Designing a minibinder against a preli-like protein from Caligidae

The site on this preli-like protein from Caligidae mixes two kinds of chemistry. Arginines and lysines, which are costly to bury without a polar partner, share the surface with aromatic and aliphatic side chains that favor being covered. A binder has to accommodate both, across strands, loops and helices, while keeping its own fold.

The target sequence is: MAKYCETTHEHPFPWTHLAESLFRRYPNPFATHVLSEDTLYREVLPDGRLYSRRFLTKTNKLPKWGEKVLVNVRKYVPLIEESTIDPKTKQIITYTRNVGLNTFMYAVEKVKYIPKGSETCLAFREAWIESSFYGFRSAIKNYGLKRFKQNCLKATEGFNYVLKMRANLREIGDRMKAGVAVNTNE

The starting design is a three-helix minibinder of 63 residues: MSLEEEMEKIQEKVLAQYSKKKDKEKSKEIFKELVNVLRERGDYTDDEVAVRYFLKLAELENE

The two are predicted to dock like this:
Amino acid sequence: MAKYCETTHEHPFPWTHLAESLFRRYPNPFATHVLSEDTLYREVLPDGRLYSRRFLTKTNKLPKWGEKVLVNVRKYVPLIEESTIDPKTKQIITYTRNVGLNTFMYAVEKVKYIPKGSETCLAFREAWIESSFYGFRSAIKNYGLKRFKQNCLKATEGFNYVLKMRANLREIGDRMKAGVAVNTNE
Amino acid sequence: MSLEEEMEKIQEKVLAQYSKKKDKEKSKEIFKELVNVLRERGDYTDDEVAVRYFLKLAELENE
Repeated sequence: MAKYCETTHEHPFPWTHLAESLFRRYPNPFATHVLSEDTLYREVLPDGRLYSRRFLTKTNKLPKWGEKVLVNVRKYVPLIEESTIDPKTKQIITYTRNVGLNTFMYAVEKVKYIPKGSETCLAFREAWIESSFYGFRSAIKNYGLKRFKQNCLKATEGFNYVLKMRANLREIGDRMKAGVAVNTNE
Repeated sequence: MSLEEEMEKIQEKVLAQYSKKKDKEKSKEIFKELVNVLRERGDYTDDEVAVRYFLKLAELENE
């Protein structure tokens, strides 16, 4: 039976800013385990949502006991991320799943971003973790859960970092237009 | 001309278009110019540009 986990985080930025920065989440200094990302497909759906399918690779970090029981373990894990951006309802939804190592561990992560107000968004993160690796199913699922929680913190910090950098760039442009001196922290 | 100066000029065009009247087609064209400047300067990835363009078009279609 799959193990389930959910967490909630805040991003102190407007929803539109999150949407515009979504696919620039990487690279950042907090989520260094993401090695590559490529958009495979993009389409505006009939209902007006923007659908994107992306291919990611991440470092494969196994527990030490897992290294002894797995044969031919690859260094990298390929993942598929599917996302929708809905400007009518102000929702961003992503689903990410590994397409490698499925017999060892299969994980689906859902993230939903919604506005909390005009200047803040909430992120709801959910994960379903399963294993078909006989004899180690519970240990693998517990390890996956621990990794999910750690990665949620890194993902939140990393996205906030990117959002701040992109907001500072926009603010500099606005101040130059208005003739106001740019206020930068030294 | 610096990137900041180019962006300011294009933003002024967009704001002026919204202020005078809501001409959806003219506003879309001016916004496309902004997106192209952002792409050519290398400040934004193609994915970021695609989303900015999508959101602007959605905003204009809802007015």

Every structure and outcome here comes from computer prediction, and none has been tested in the laboratory. The starting design meets the target mainly through its third helix. Each variant is made from the best design so far and compared with it, and replacements always refer to the binder.

The first variant is V51N/R52K, in the third helix. V51 rests on target F23 and I85, while R52 forms a salt bridge with target E20 and lies near the like charge of target R170. Predicted binding is weaker, and the starting design stays. The variant cannot be placed reliably on the target. Asparagine probably suits the nonpolar pair poorly, though the shorter reach of lysine may also matter.

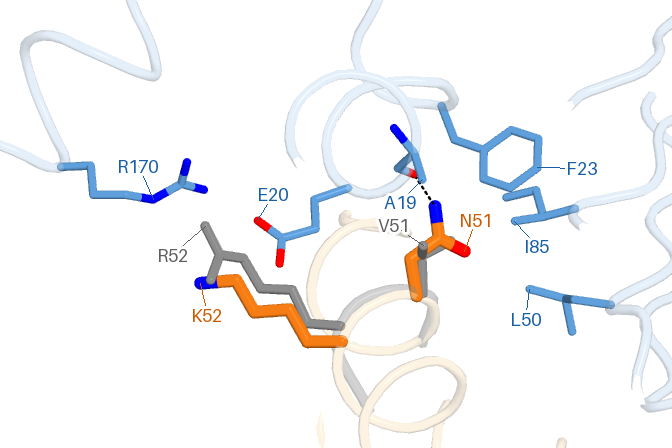
V51N/R52K near target E20, F23, I85 and R170, with old side chains in gray, new ones in orange and target residues in blue. Throughout, dashed lines are the polar contacts of just the one model drawn; some don't hold up in repeat predictions, and the text doesn't count them.

E4D/L55F shortens a first-helix glutamate that has no regular partner and enlarges L55, which lies against target W15 and E20. The pair lowers predicted affinity and is dropped. No dependable pose emerges. The phenyl ring may be too bulky for the space leucine fills, but its effect cannot be separated from that of E4D.

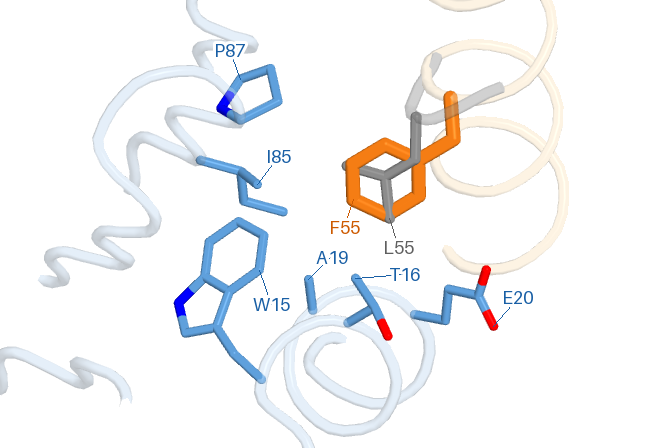
L55F beside target W15, A19 and E20.

E8K/L55N puts a polar amide at that same leucine position and reverses the charge of E8, which touches target K177. Binding is predicted to be weaker, so the starting design remains. With the pose uncertain, two explanations are plausible: K8 could repel the target lysine, and N55 would offer the target tryptophan less nonpolar surface.

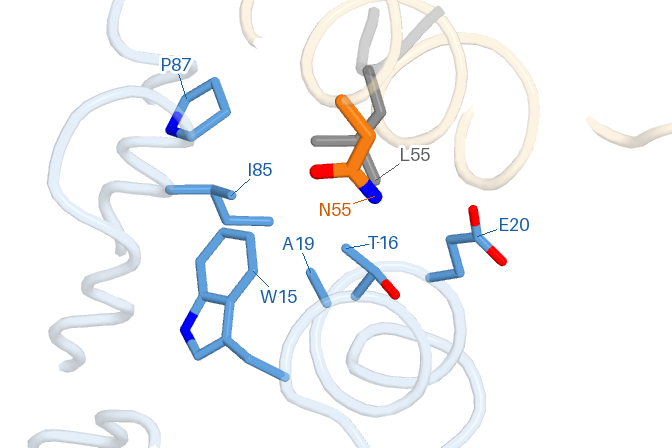
L55N beside target W15, A19 and E20.

E61M replaces a glutamate near the end of the third helix that makes no consistent contact with the target. Predicted affinity is much higher, and this becomes the best design so far. M61 does not engage the target either, but the first helix gains contacts: binder E6 forms a salt bridge with target R42, binder K13 meets target V44, and binder Q17 hydrogen-bonds to the backbone of target P46. The effect seems indirect, perhaps through how the helices settle together.

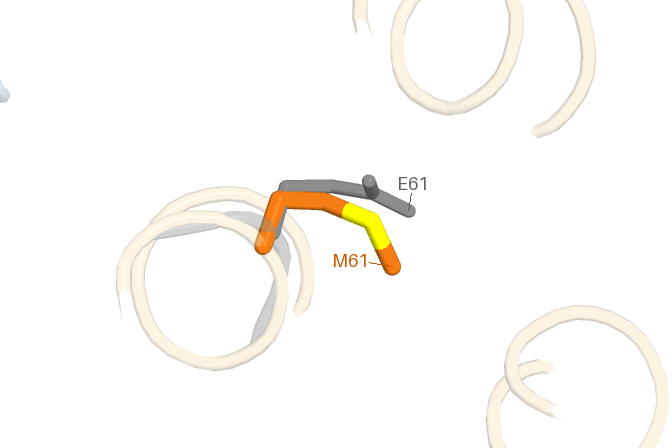
E61M, with no target residue close enough to be drawn.

L34F/Y44E/A58W changes three regions. L34 in the second helix has no regular target partner, Y44 in the following loop grazes target R24, and A58 in the third helix touches target P87. The result is far stronger predicted binding, and all three are carried forward. W58 covers target P87 and K88, F34 brushes target V44, and E44 has no fixed partner.

The pose also shifts. Binder V35 reaches target V44, and binder L38 and the backbone of G42 reach target R42, while binder E6, I10 and K13 lose their contacts with those residues. A broad indole ring suits a proline ring and the aliphatic stem of a lysine, so W58 is a likely contributor, although it is not tested alone.

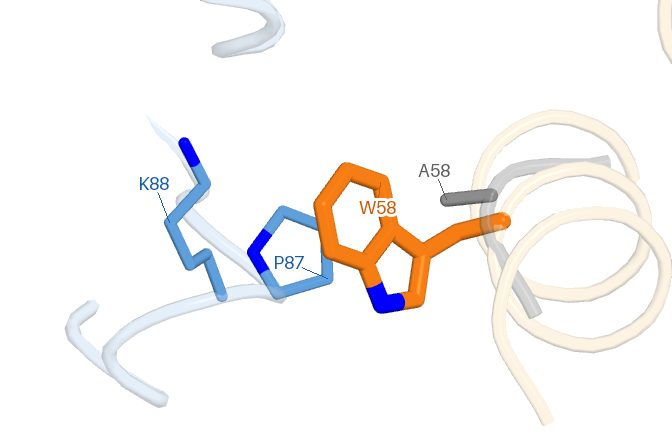
A58W next to target P87 and K88.

D23V replaces an aspartate early in the second helix that has no lasting contact with the target. Predicted affinity falls sharply, and D23 is kept. The valine makes no regular contact either, so the interface does not explain the loss. Aspartate often stabilizes the start of a helix, a job that branched, nonpolar valine does badly, so the cause may lie in the binder's fold.

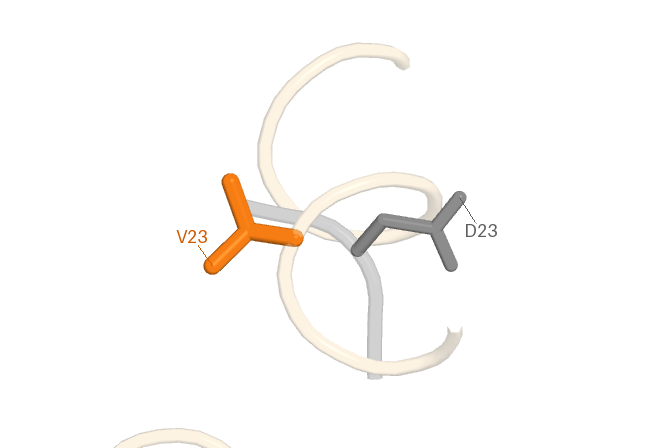
D23V, with no target residue within drawing range.

In G42S/A50E, both old residues contact target R42, the loop glycine through a backbone hydrogen bond and the third-helix alanine through close packing. This variant is predicted to bind far more weakly and is set aside. Its position on the target is unresolved. Glutamate might seem a natural partner for arginine, but it could crowd a spot that fits alanine, and serine could restrict a turn that needs glycine.

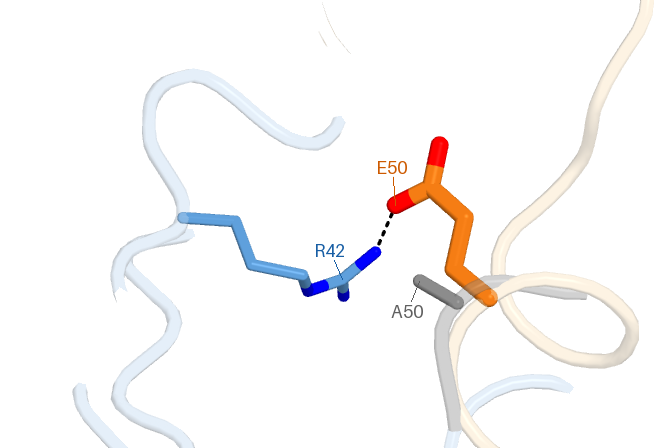
A50E beside target R42.

E4I puts a nonpolar side chain at the first-helix position where glutamate has no regular partner. Predicted binding is essentially unchanged, and E4 stays. Isoleucine also finds nothing to hold, which suggests that this position contributes little.

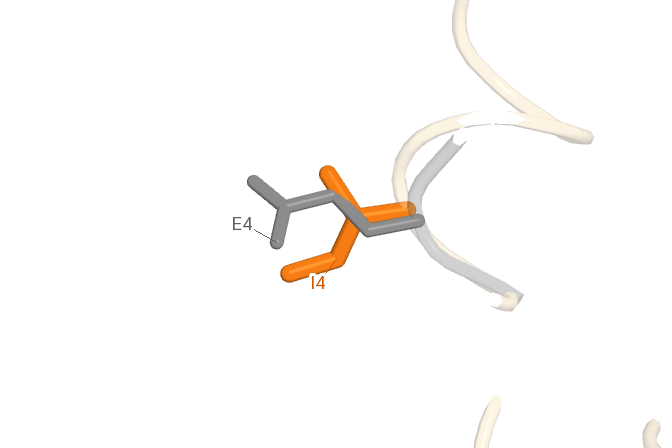
E4I, with no target residue near enough to show.

K21E/D23V/E25R alters three residues around the start of the second helix, none in sustained contact with the target. Predicted affinity is much lower, and the set is discarded. The new side chains also stay clear of the target, and the easing of a like-charge approach between binder R52 and target R166 brings no rescue. D23V caused a large loss alone and could account for this one.

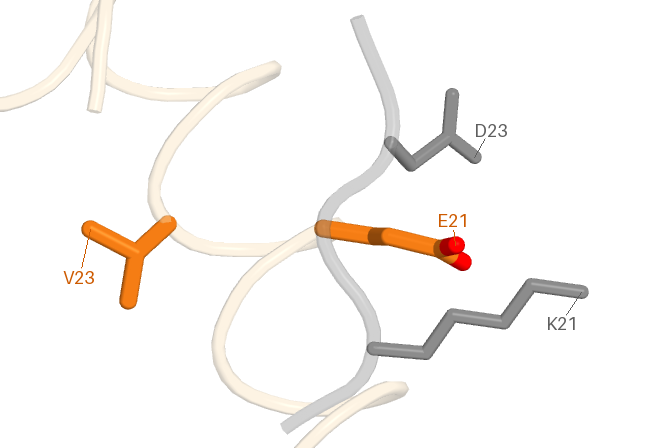
K21E and D23V, with the old binder laid onto the new pose and no target residue close enough to be drawn.

Next comes F31Q/D47E/F54K. F31 in the second helix only skims target V44. D47 touches target F23, hydrogen-bonds to target T39 and forms salt bridges with target R42 and R54. F54 lies among target V44, G48, R49, L50 and P87. Predicted binding becomes far weaker, and none is kept. No trustworthy pose is found. Lysine would bring a charge into a largely nonpolar patch, and even the extra methylene of glutamate could misalign the polar network around binder position 47.

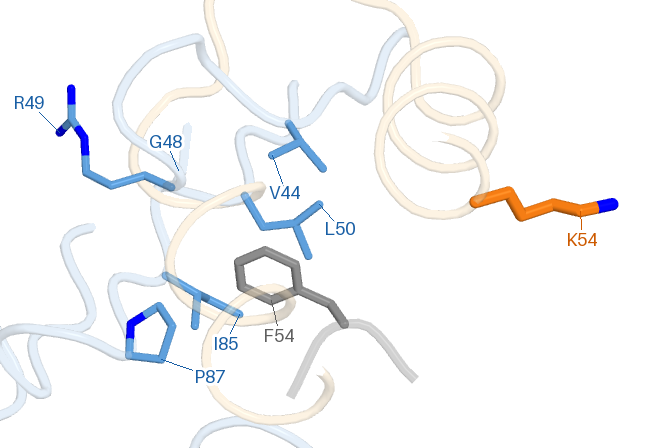
F54K among target V44, G48, R49, L50 and P87, with the variant laid onto the earlier design's pose.

K21E/F31K revisits two second-helix positions, K21 with no regular partner and F31 at the fringe of target V44. Predicted affinity rises, making this the best design so far. Neither new residue holds the target. Instead, binder E6 regains its salt bridge with target R42 and binder I10 and K13 return to target V44, while binder V35, L38 and G42 let go. Removing the ring may allow the first helix back onto this strand, though either replacement could be responsible.

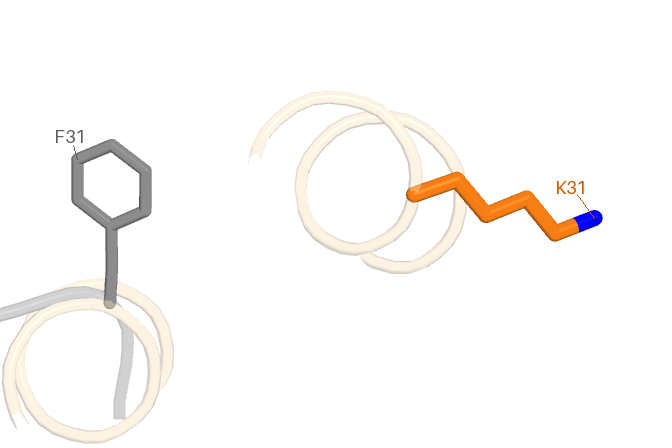
F31K, with the old binder laid onto the new pose and no target residue close enough to be drawn.

A50Q/F54K changes the alanine against target R42 and the phenylalanine against target V44, R49, L50 and P87. The predicted loss of affinity is large, so both old residues stay. Again the binder has no well-defined placement. Both variants containing F54K fare badly, as do both that enlarge A50. This fits a need for a nonpolar side chain at 54 and a small one at 50, without establishing either.

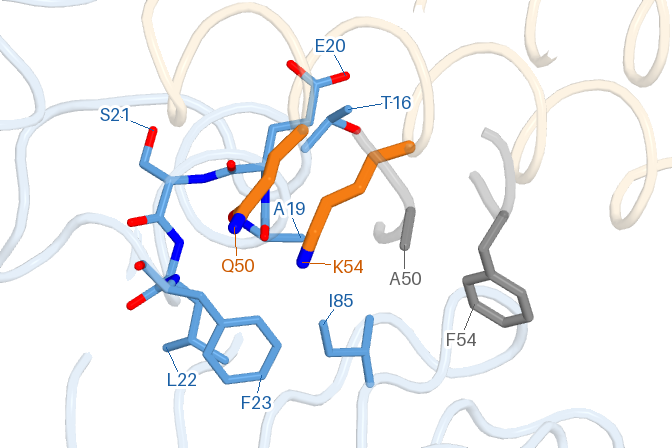
F54K and A50Q, with the variant laid onto the earlier design's pose, near target A19, E20, F23 and I85.

E6Q/E44Q/E48M neutralizes three glutamates. E6 forms a salt bridge with target R42, E44 now forms one with target R166, and E48 pairs with target R24 and R166. Binding is predicted to be much weaker, and the variant is not retained. It yields no reliable pose. Withdrawing so much negative charge from an arginine-rich surface is the likely cause.

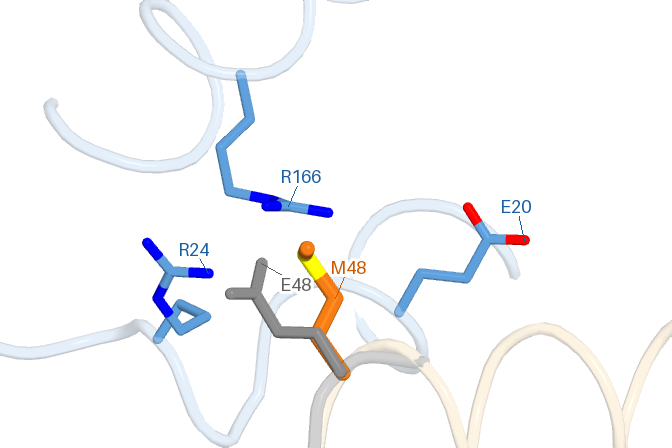
E48M near target E20, R24 and R166.

E6Q/E33L again replaces the glutamate paired with target R42, along with a second-helix glutamate that has no regular partner. This time predicted binding is stronger, and the variant becomes the best design so far. Q6 hydrogen-bonds to target R42, while L33 stays off the target. Binder D43 gains a salt bridge with target R166, binder E44 switches from that arginine to target R170, and binder D47 and A50 lose their close packing with target R42. A neutral hydrogen-bonding group appears sufficient at position 6, which points to E44Q, E48M or both in the previous loss.

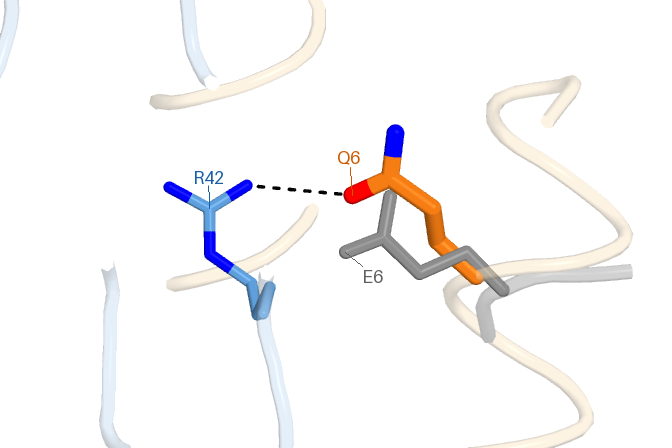
E6Q beside target R42.

K13W places an indole where a first-helix lysine lies on target V44. Affinity is predicted to be lower, and K13 stays. W13 does touch target V44 and G48 and hydrogen-bonds to the backbone of target L45, and binder M1, Q6 and L55 gain contacts too. However, binder V14 leaves target V44, and binder E44 loses its salt bridge with target R170. The large ring may nudge the binder out of a better overall fit.

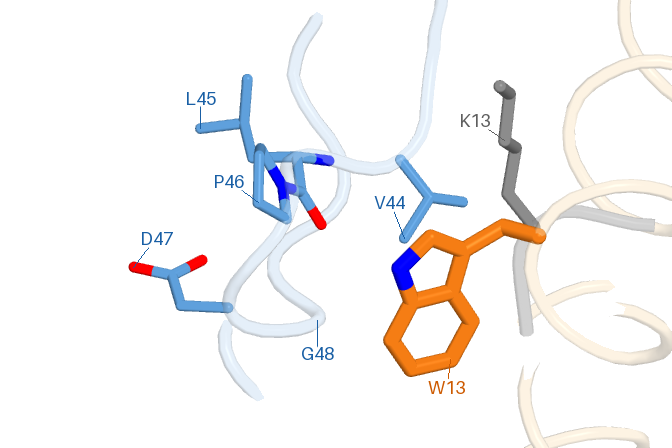
K13W alongside target V44, L45 and G48.

In I10L/Q17F/V51A, I10 rests on target V44 and L50, Q17 lightly touches the target stretch from V44 to G48, and V51 lies on target F23 and I85. Predicted binding weakens greatly, and the set is dropped. F17 settles against target P46, D47 and G48, but L10 only grazes its partners and A51 no longer reaches target I85. Binder V14 also leaves target V44, and the acidic loop's salt bridges rearrange. Looser nonpolar packing probably outweighs anything the new ring adds.

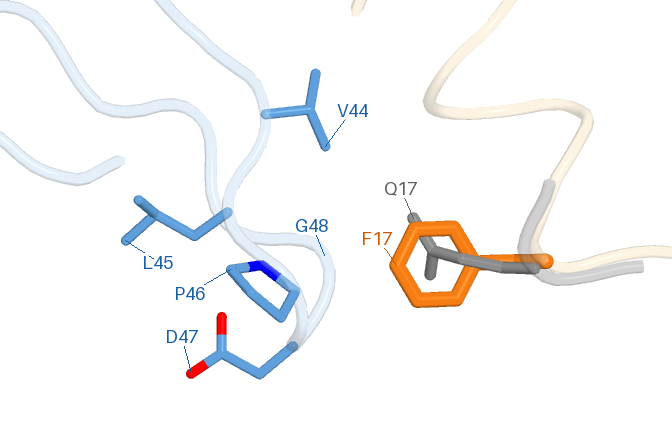
Q17F against target P46, D47 and G48.

Q17H/V51W/R52D changes the same lightly engaged glutamine, the valine on target F23 and I85, and the arginine lying against target E20. Predicted affinity is far lower, and none is adopted. The pose cannot be established. Tryptophan may overfill the valine's space, and aspartate would put like charge beside the target glutamate. Polar, smaller and larger residues at binder position 51 all accompany losses, though always with other replacements.

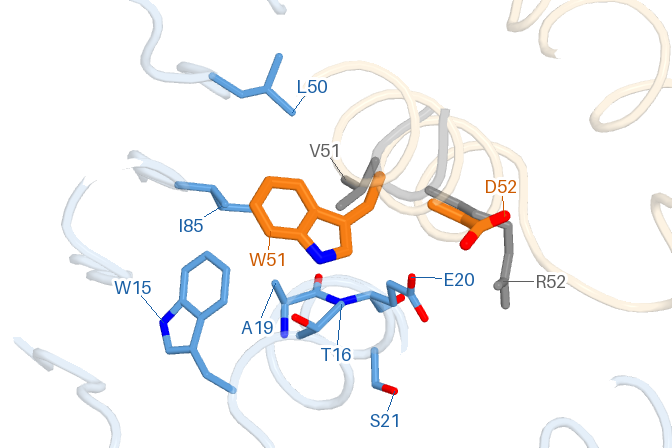
V51W and R52D, with the variant laid onto the earlier design's pose, near target W15, E20, L50 and I85.

The best design overall is the one produced by E6Q/E33L. It carries E6Q/K21E/F31K/E33L/L34F/Y44E/A58W/E61M, has a confidently modelled interface, and is predicted to bind far more strongly than the start.

Its sequence is: MSLEEQMEKIQEKVLAQYSKEKDKEKSKEIKKLFVNVLRERGDETDDEVAVRYFLKLWELMNE

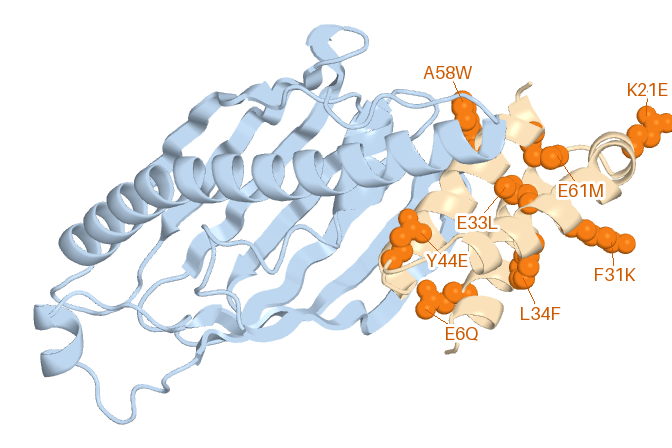
The whole final complex, with the target in pale blue, the binder in pale orange and side chains that differ from the start as orange spheres.

The predictions favor a third helix with well-fitted nonpolar side chains: binder V51 on target F23 and I85, F54 on target V44, L50 and P87, L55 on target W15 and A19, and W58 on target P87 and K88. From the first helix, binder I10, K13 and V14 cover target V44, and a polar residue at 6 meets target R42.

Around this core, the predictions favor acids facing the target's basic residues. Binder D47 pairs with target R42 and R54, binder D43 and E48 with target R166, binder E44 with target R170, and binder E40 with target K177. Binder R52 stays against target E20.

They disfavor tryptophan at binder position 13 and valine at 23. On the less certain evidence of combined replacements, they also argue against charge at 54, enlarging A50, changing the size or polarity of V51 and L55, and neutralizing E44 and E48 together. Positions away from the interface deserve attention too, since methionine at 61 greatly strengthens predicted binding without a lasting target contact of its own.